The binder covers a patch on a Terrabacteria group 8-oxo-dGTP diphosphatase where β-strands expose aromatic and aliphatic side chains, bordered by polar and charged residues from loops and a helix. It is a 66-residue minibinder that meets this surface with its second and third helices and a loop. All structures and outcomes here are computed predictions, with no binding measurements behind them.

Target sequence: MKCSSCCYLMENHRWLMLYRNRKPHDVNAGKWIGVGGKLEPGETMRQCALREIKEETGLLAEDLRYRGTVWFFYEGTEPEKIWLYTGEEFSGTLKDCDEGMLAWIPEEELSSLSLWEGDRIFLKKLMEQNSGIFSLELHYDRYGTLLGWKEREAEQE

Starting binder sequence: GIETLKAYVPTIKDADQRIIVRDFAEFAEKAERTGSMTREQIAQEGEKYMPLMNPENQAAVREYLN

Structure prediction before any mutation:
Amino acid sequence: MKCSSCCYLMENHRWLMLYRNRKPHDVNAGKWIGVGGKLEPGETMRQCALREIKEETGLLAEDLRYRGTVWFFYEGTEPEKIWLYTGEEFSGTLKDCDEGMLAWIPEEELSSLSLWEGDRIFLKKLMEQNSGIFSLELHYDRYGTLLGWKEREAEQE
Amino acid sequence: GIETLKAYVPTIKDADQRIIVRDFAEFAEKAERTGSMTREQIAQEGEKYMPLMNPENQAAVREYLN
Repeated sequence: MKCSSCCYLMENHRWLMLYRNRKPHDVNAGKWIGVGGKLEPGETMRQCALREIKEETGLLAEDLRYRGTVWFFYEGTEPEKIWLYTGEEFSGTLKDCDEGMLAWIPEEELSSLSLWEGDRIFLKKLMEQNSGIFSLELHYDRYGTLLGWKEREAEQE
Repeated sequence: GIETLKAYVPTIKDADQRIIVRDFAEFAEKAERTGSMTREQIAQEGEKYMPLMNPENQAAVREYLN
């Protein structure tokens, strides 16, 4: 099971998103996703999220809000558990990302993007005031089609 | 010019493409306004965007860079 962080930085009703296009054999190719990456030995998932934000964007997040988990099942790949964070307090200047193009996306344009269909479900939850901590299970076939999803019991950070 | 490219952006129907071209246009406008880059340097940075664009949008950006 891969363990990864995924963070959405927010400012002025815009969300920082990453269009994946620069990695060979990337399952995320052609999709907008949050900023994040794989957990490394010796760090907490919160530390992972902060490290990945700095590495991928050049920004220094002050604090992150834990939002829940996503269990990502994609046919033909190792299953992945993703810890979701949001962040509204950060500093620094955005830099180029080796994995793709970073852009600030107006909230009202998020639904029009090329997203994983399952991401639409949890992004909607993230936009809801007082949504609480949630856990979601997403199942995709090898063509990227969402086969099904369900809510799981919420997990502590 | 940059004004022509900026007027082109809202005509792009595909949201991914529109955002990609908009981001380049905003970068290029800032570079021109501040005098921080030559046209050649703007074009060199634009090469990072070109693989993300469809042929029609690439043509619009190249026309601006010309």

Each variant is made from the baseline, the best design so far, and compared with it.

## Variant 1: Ile19

Binder Ile19, in helix 2, rests against target Trp32 and Ile105. What does Ile19 to Ala do?

Prediction: Predicted affinity decreases sharply, and Ile19 stays. No reliable binding pose emerges, so in this starting sequence the larger side chain may supply packing that the rest of the interface cannot make up.

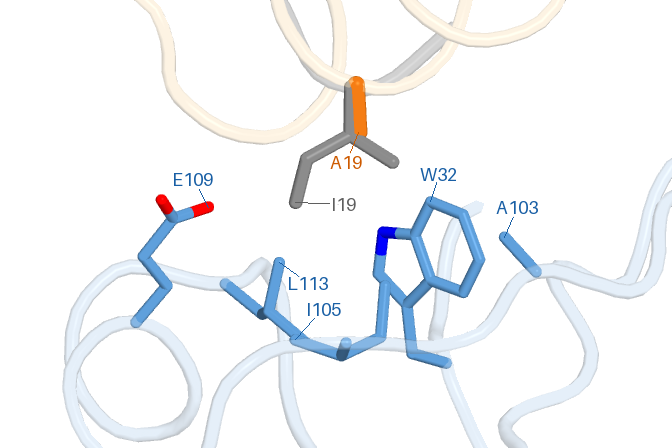
Binder Ile19 (gray) to Ala (orange), overlaid on the baseline pose, with target Trp32, Ile105 and Leu113 in blue. In every panel, a dashed line is a polar contact in that particular model; the text goes by what most predictions agree on, which may be fewer bonds.

## Variant 2: Ala15 and Leu52

Binder Ala15, in helix 2, touches target Ser112, while loop residue Leu52 meets target Tyr19, Asn21 and Met101. How do Ala15 to Leu and Leu52 to Trp fare together?

Prediction: The pair is expected to hurt and is dropped. The binder's placement becomes uncertain. Added bulk may crowd the interface, but this variant cannot apportion the blame.

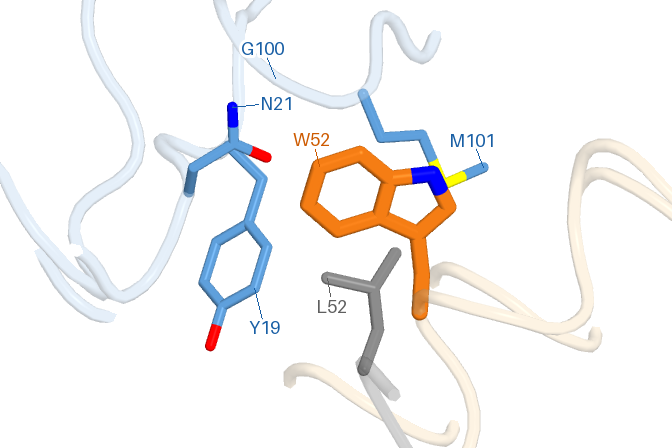
Binder Leu52 to Trp, beside target Tyr19, Asn21 and Met101.

## Variant 3: Leu52

What if Leu52 to Gln alone changes the binder residue that lies against target Tyr19, Asn21 and Met101?

Prediction: A large decrease in predicted affinity leaves the baseline unchanged. There is no dependable pose to inspect, but a polar amide probably suits the tyrosine ring and methionine less well than a hydrocarbon does.

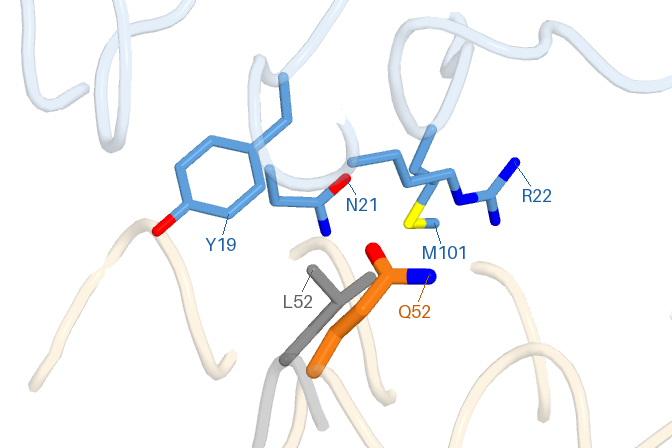
Binder Leu52 to Gln, with target Tyr19, Asn21, Arg22 and Met101.

## Variant 4: Phe27

Binder Phe27, in helix 2, makes no consistent contact with the target. Does Phe27 to Lys matter?

Prediction: Predicted affinity increases, and Lys27 joins the baseline. The lysine has no steady target partner either, so direct contacts do not explain the gain.

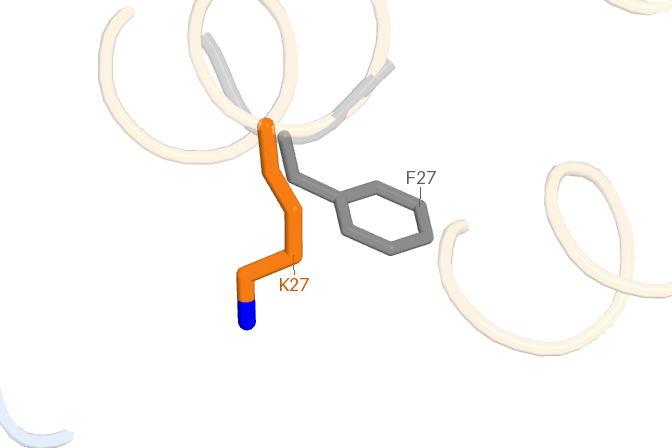
Binder Phe27 to Lys, with no target residue near enough to show.

## Variant 5: Asp23

Binder Asp23 lies within helix 2, against target Met101. What follows from Asp23 to Pro?

Prediction: This substitution is expected to hurt, so Asp23 stays. Proline still touches Met101, and binder Glu45 is no longer near the like charge of target Asp96. The cost more likely lies in the helix, since proline lacks the backbone NH needed for helical hydrogen bonding.

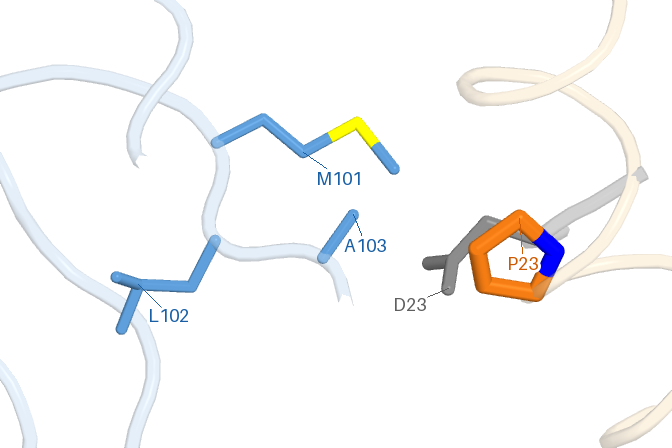
Binder Asp23 to Pro, facing target Met101, Leu102 and Ala103.

## Variant 6: Ile20

In this baseline, binder Ile20 in helix 2 contacts target Tyr19 and Met101. How does Ile20 to Val compare?

Prediction: Predicted affinity decreases, and isoleucine is retained. Valine, one carbon smaller, reaches Met101 but no longer Tyr19, which plausibly accounts for the loss.

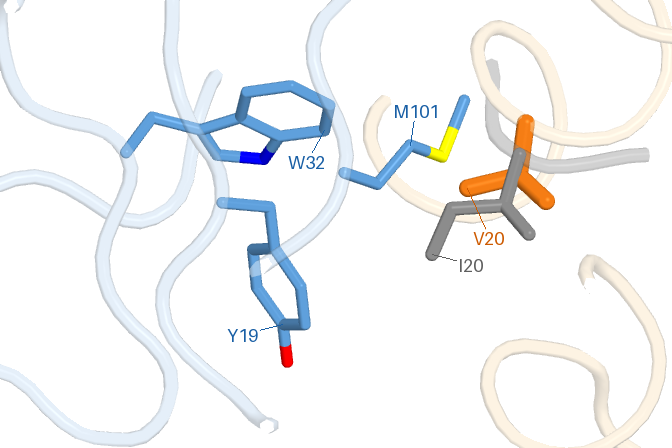
Binder Ile20 to Val, near target Tyr19, Trp32 and Met101.

## Variant 7: Ala15

Binder Ala15 sits against target Ser112. What does Ala15 to Leu do on its own?

Prediction: It is expected to hurt badly and is not kept. Leucine still touches Ser112 and gains no partner. The contacts leave the loss unexplained, though the helix may approach too closely here for a bulky side chain.

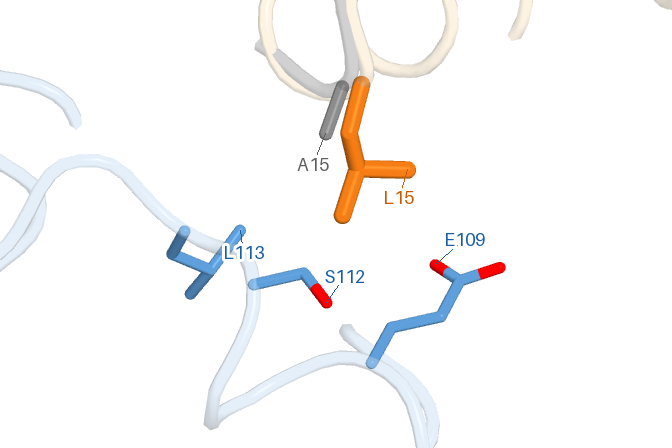
Binder Ala15 to Leu, with target Glu109, Ser112 and Leu113.

## Variant 8: Asp16

Binder Asp16, in helix 2, hydrogen bonds to target Trp32 and to both the side chain and backbone of target Ser114. What is the effect of Asp16 to Tyr?

Prediction: Predicted affinity decreases steeply, so Asp16 remains. The variant cannot be placed with confidence. A bulky phenol probably cannot reproduce the hydrogen bonds that a compact carboxylate accepts.

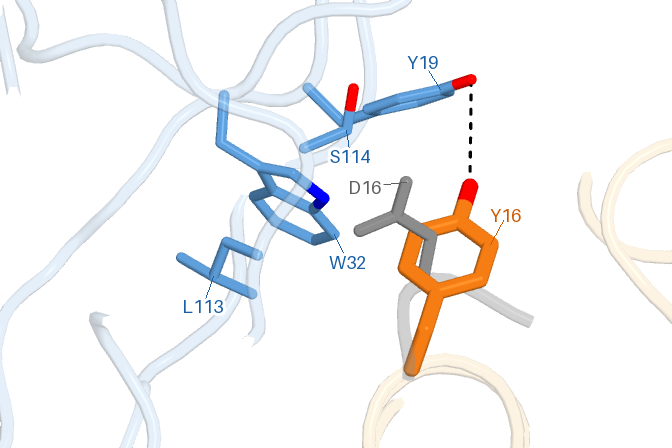
Binder Asp16 to Tyr, among target Tyr19, Trp32, Leu113 and Ser114.

## Variant 9: Ile20

Binder Ile20 leans on target Tyr19 and Met101. How does the design respond to Ile20 to Glu?

Prediction: Glutamate is expected to hurt greatly and is set aside. No convincing pose is found, perhaps because burying a charge against these side chains costs too much hydration.

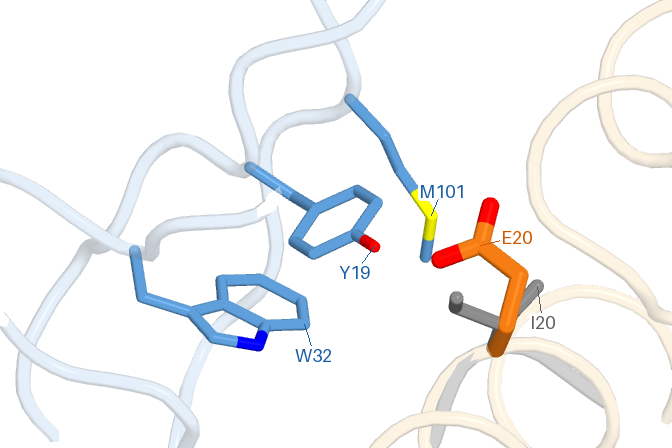
Binder Ile20 to Glu, overlaid on the baseline pose, with target Tyr19, Trp32 and Met101.

## Variant 10: Tyr49

Binder Tyr49, in helix 3, lies against target Met101. What happens when Tyr49 to Phe removes its hydroxyl?

Prediction: Predicted affinity decreases, and Tyr49 stays. Phenylalanine keeps the Met101 contact and binder Ile19 now also touches target Leu113, so the contacts offer no clear reason.

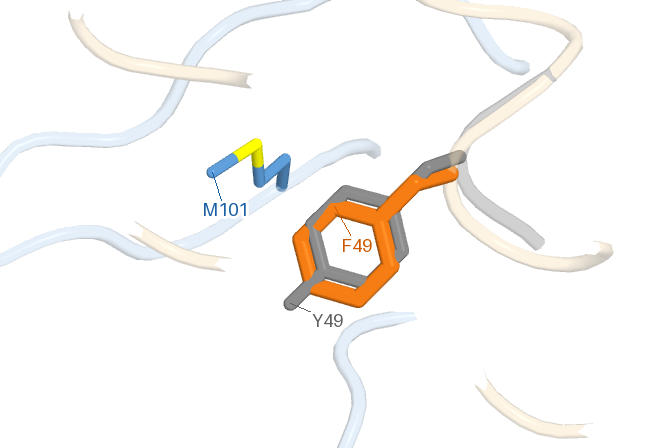
Binder Tyr49 to Phe, next to target Met101.

## Variant 11: Ile19

Binder Ile19 contacts target Trp32 and Ile105. What comes of Ile19 to Leu, which moves the side chain's branch point?

Prediction: The change is expected to hurt and is not carried forward. Leucine leaves Trp32 and touches target Ile105, Glu109 and Leu113. Binder Arg18 gains a salt bridge to Glu109, binder Ile20 reaches Trp32, and binder Asp23 shifts from target Met101 to Ala103. The new shape may seat the helix less favorably despite these additions.

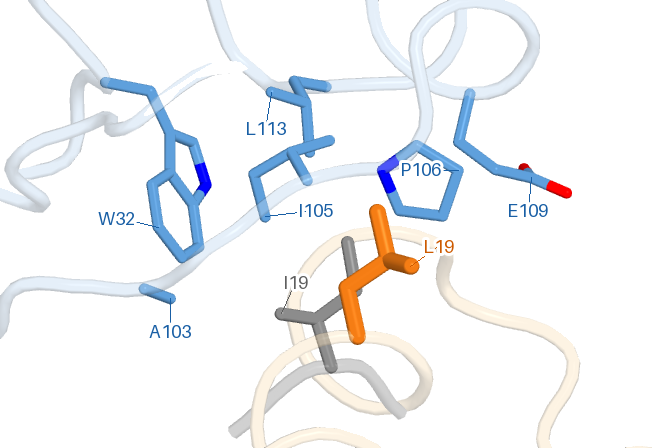
Binder Ile19 to Leu, with target Trp32, Ile105, Glu109 and Leu113.

## Variant 12: Asp23

Binder Asp23 holds a negative charge beside target Met101. How does Asp23 to Thr fare?

Prediction: Threonine is expected to help, and Thr23 enters the baseline alongside Lys27. It only grazes target Met101, Leu102 and Ala103, but salt bridges appear from binder Glu26 to target Arg14 and from binder Lys27 to target Asp96. A small neutral residue may sit more easily on this strand and let its neighbors pair up.

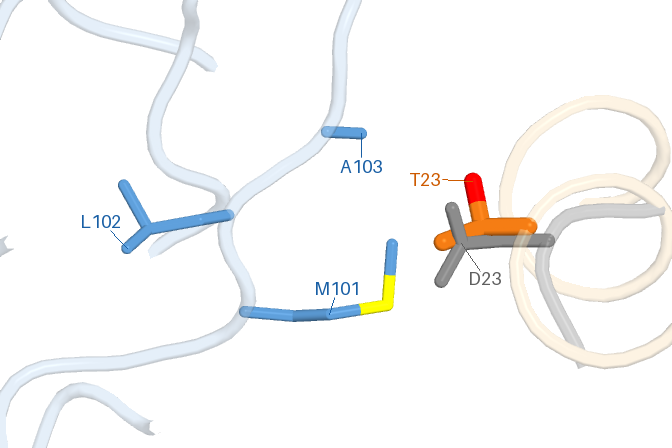
Binder Asp23 to Thr, beside target Met101, Leu102 and Ala103.

## Variant 13: Ile20

With Thr23 in place, binder Ile20 touches only target Met101. What does Ile20 to Val do here?

Prediction: Predicted affinity is about the same, and the baseline keeps Ile20. Valine holds the Met101 contact, though the bridge from binder Lys27 to target Asp96 disappears. This time there is no contact with target Tyr19 to lose, which may explain the tolerance.

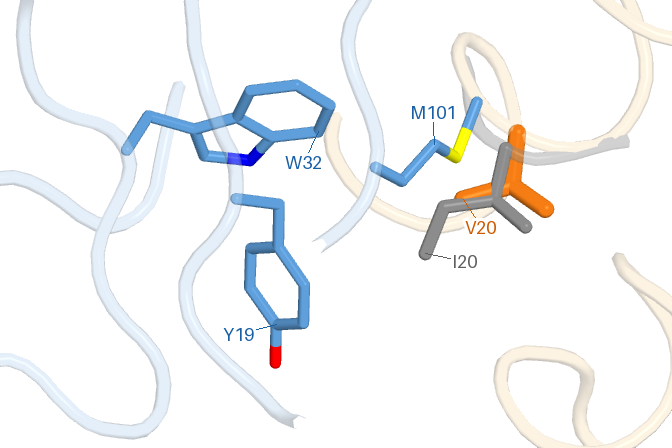
Binder Ile20 to Val, with target Tyr19, Trp32 and Met101.

## Variant 14: Thr23

Binder Thr23 makes only glancing contact with target Met101, Leu102 and Ala103. What results from Thr23 to Leu?

Prediction: A decrease in predicted affinity keeps Thr23 in place. Leucine packs more fully against Met101 and Ala103, but binder Glu26 loses its salt bridge to target Arg14. The extra bulk may hold that pair apart.

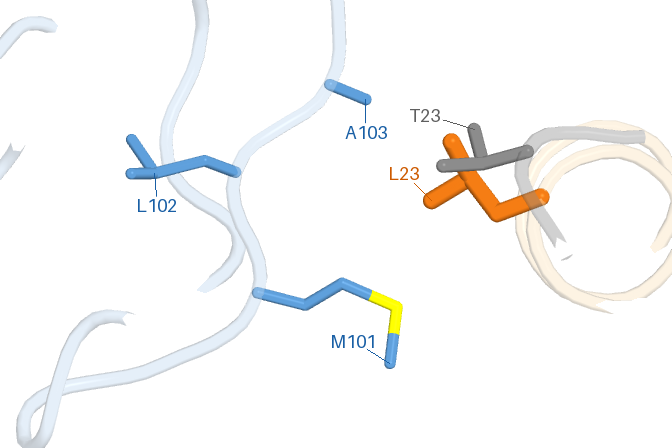
Binder Thr23 to Leu, facing target Met101, Leu102 and Ala103.

## Variant 15: Ile19 and Leu52

Binder Ile19 now touches target Trp32, Ile105 and Leu113, and binder Leu52 touches target Tyr19, Asn21 and Met101. What do Ile19 to Ala and Leu52 to Pro do together?

Prediction: Predicted affinity increases, and both join the baseline. Ala19 keeps only the Trp32 contact, and Pro52 only the Tyr19 contact. Binder Arg18 gains a salt bridge to target Glu109, binder Ile20 reaches Trp32, and binder Thr23 settles on target Ala103, while binder Lys27 loses its bridge to target Asp96.

Alanine may let the helix sit closer, and proline may stiffen the loop, but neither can be credited alone. Since Ile19 to Ala is expected to hurt badly in the starting design, its effect seems to depend on Pro52, Thr23, Lys27 or some combination.

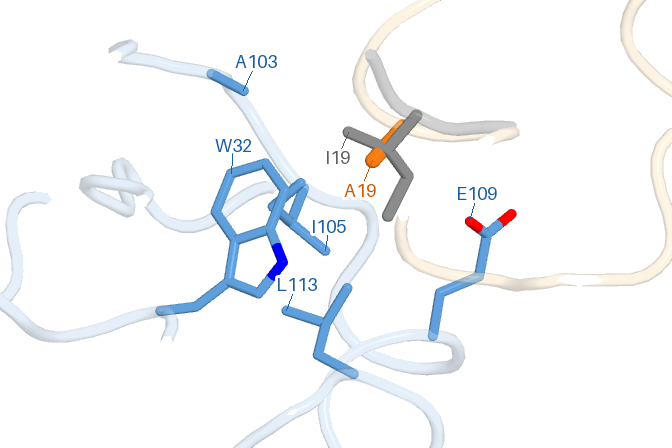
Binder Ile19 to Ala, with target Trp32, Ala103, Ile105, Glu109 and Leu113.

## Variant 16: Arg18

Binder Arg18, in helix 2, forms a salt bridge with target Glu109. What is the effect of Arg18 to Glu?

Prediction: The reversal is expected to hurt severely, and Arg18 stays. No trustworthy pose remains, probably because attraction to Glu109 becomes repulsion.

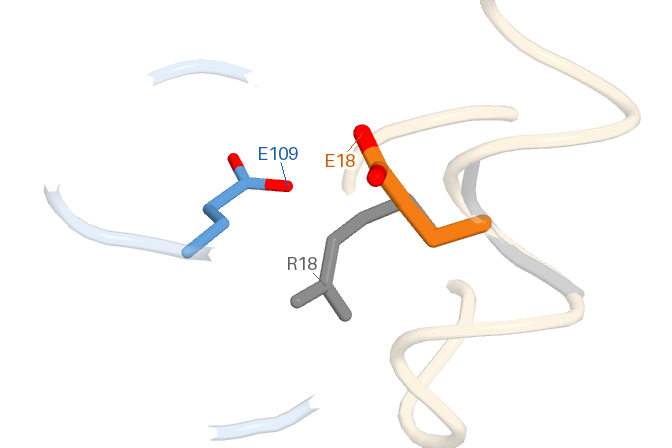
Binder Arg18 to Glu, overlaid on the baseline pose, near target Glu109.

## Variant 17: Arg22

Binder Arg22, in helix 2, pairs with target Glu109, rests on target Pro106 and lies near the like charge of target Arg14. How does Arg22 to Pro fare?

Prediction: Predicted affinity decreases greatly, so the baseline stands. Proline makes no lasting target contact, although binder Lys27 regains its bridge to target Asp96. Losing the arginine's contacts and disturbing the helix probably both contribute.

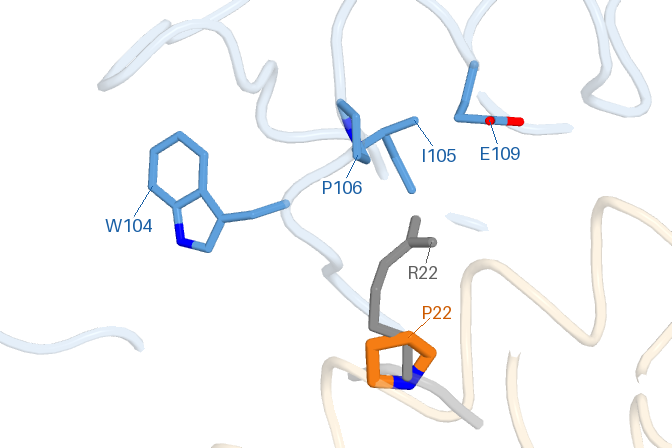
Binder Arg22 to Pro, with target Trp104, Ile105, Pro106 and Glu109.

## What the predictions favor

The best design carries Ile19 to Ala, Asp23 to Thr, Phe27 to Lys and Leu52 to Pro. Its predicted affinity is far above that of the start, and its interface is modelled with confidence.

Final binder sequence: GIETLKAYVPTIKDADQRAIVRTFAEKAEKAERTGSMTREQIAQEGEKYMPPMNPENQAAVREYLN

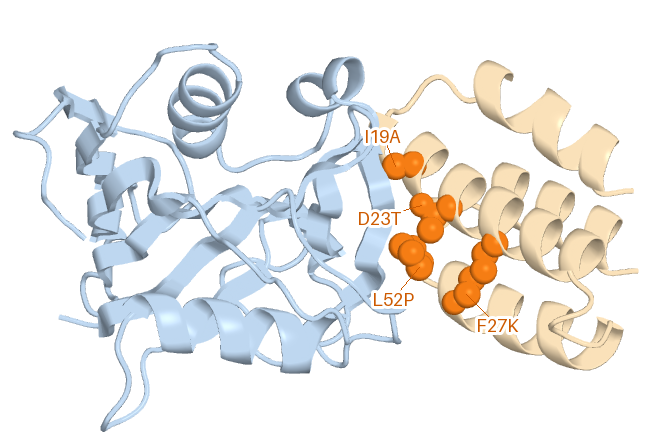
The final complex, with the target pale blue, the binder pale orange and side chains that differ from the start as orange spheres.

The predictions favor a binder whose second helix carries most of the interface. Binder Asp16 supplies a compact hydrogen bond acceptor for target Trp32 and Ser114. Positive charges at binder positions 18 and 22 pair with target Glu109, and binder Glu26 pairs with target Arg14. The target's nonpolar patch of Tyr19, Trp32 and Met101 is best served by a branched aliphatic residue at binder position 20, tyrosine over phenylalanine at 49, and a modest nonpolar residue at 52.

Small side chains are favored at binder positions 15 (alanine) and 23 (threonine). Ala19 is supported only in company with Pro52, Thr23 and Lys27, and lysine is preferred to phenylalanine at 27 even without a lasting contact. The predictions argue against bulk at binder positions 15, 16 and 23, negative charge at 18 or 20, glutamine at 52, and proline at helical positions 22 and 23.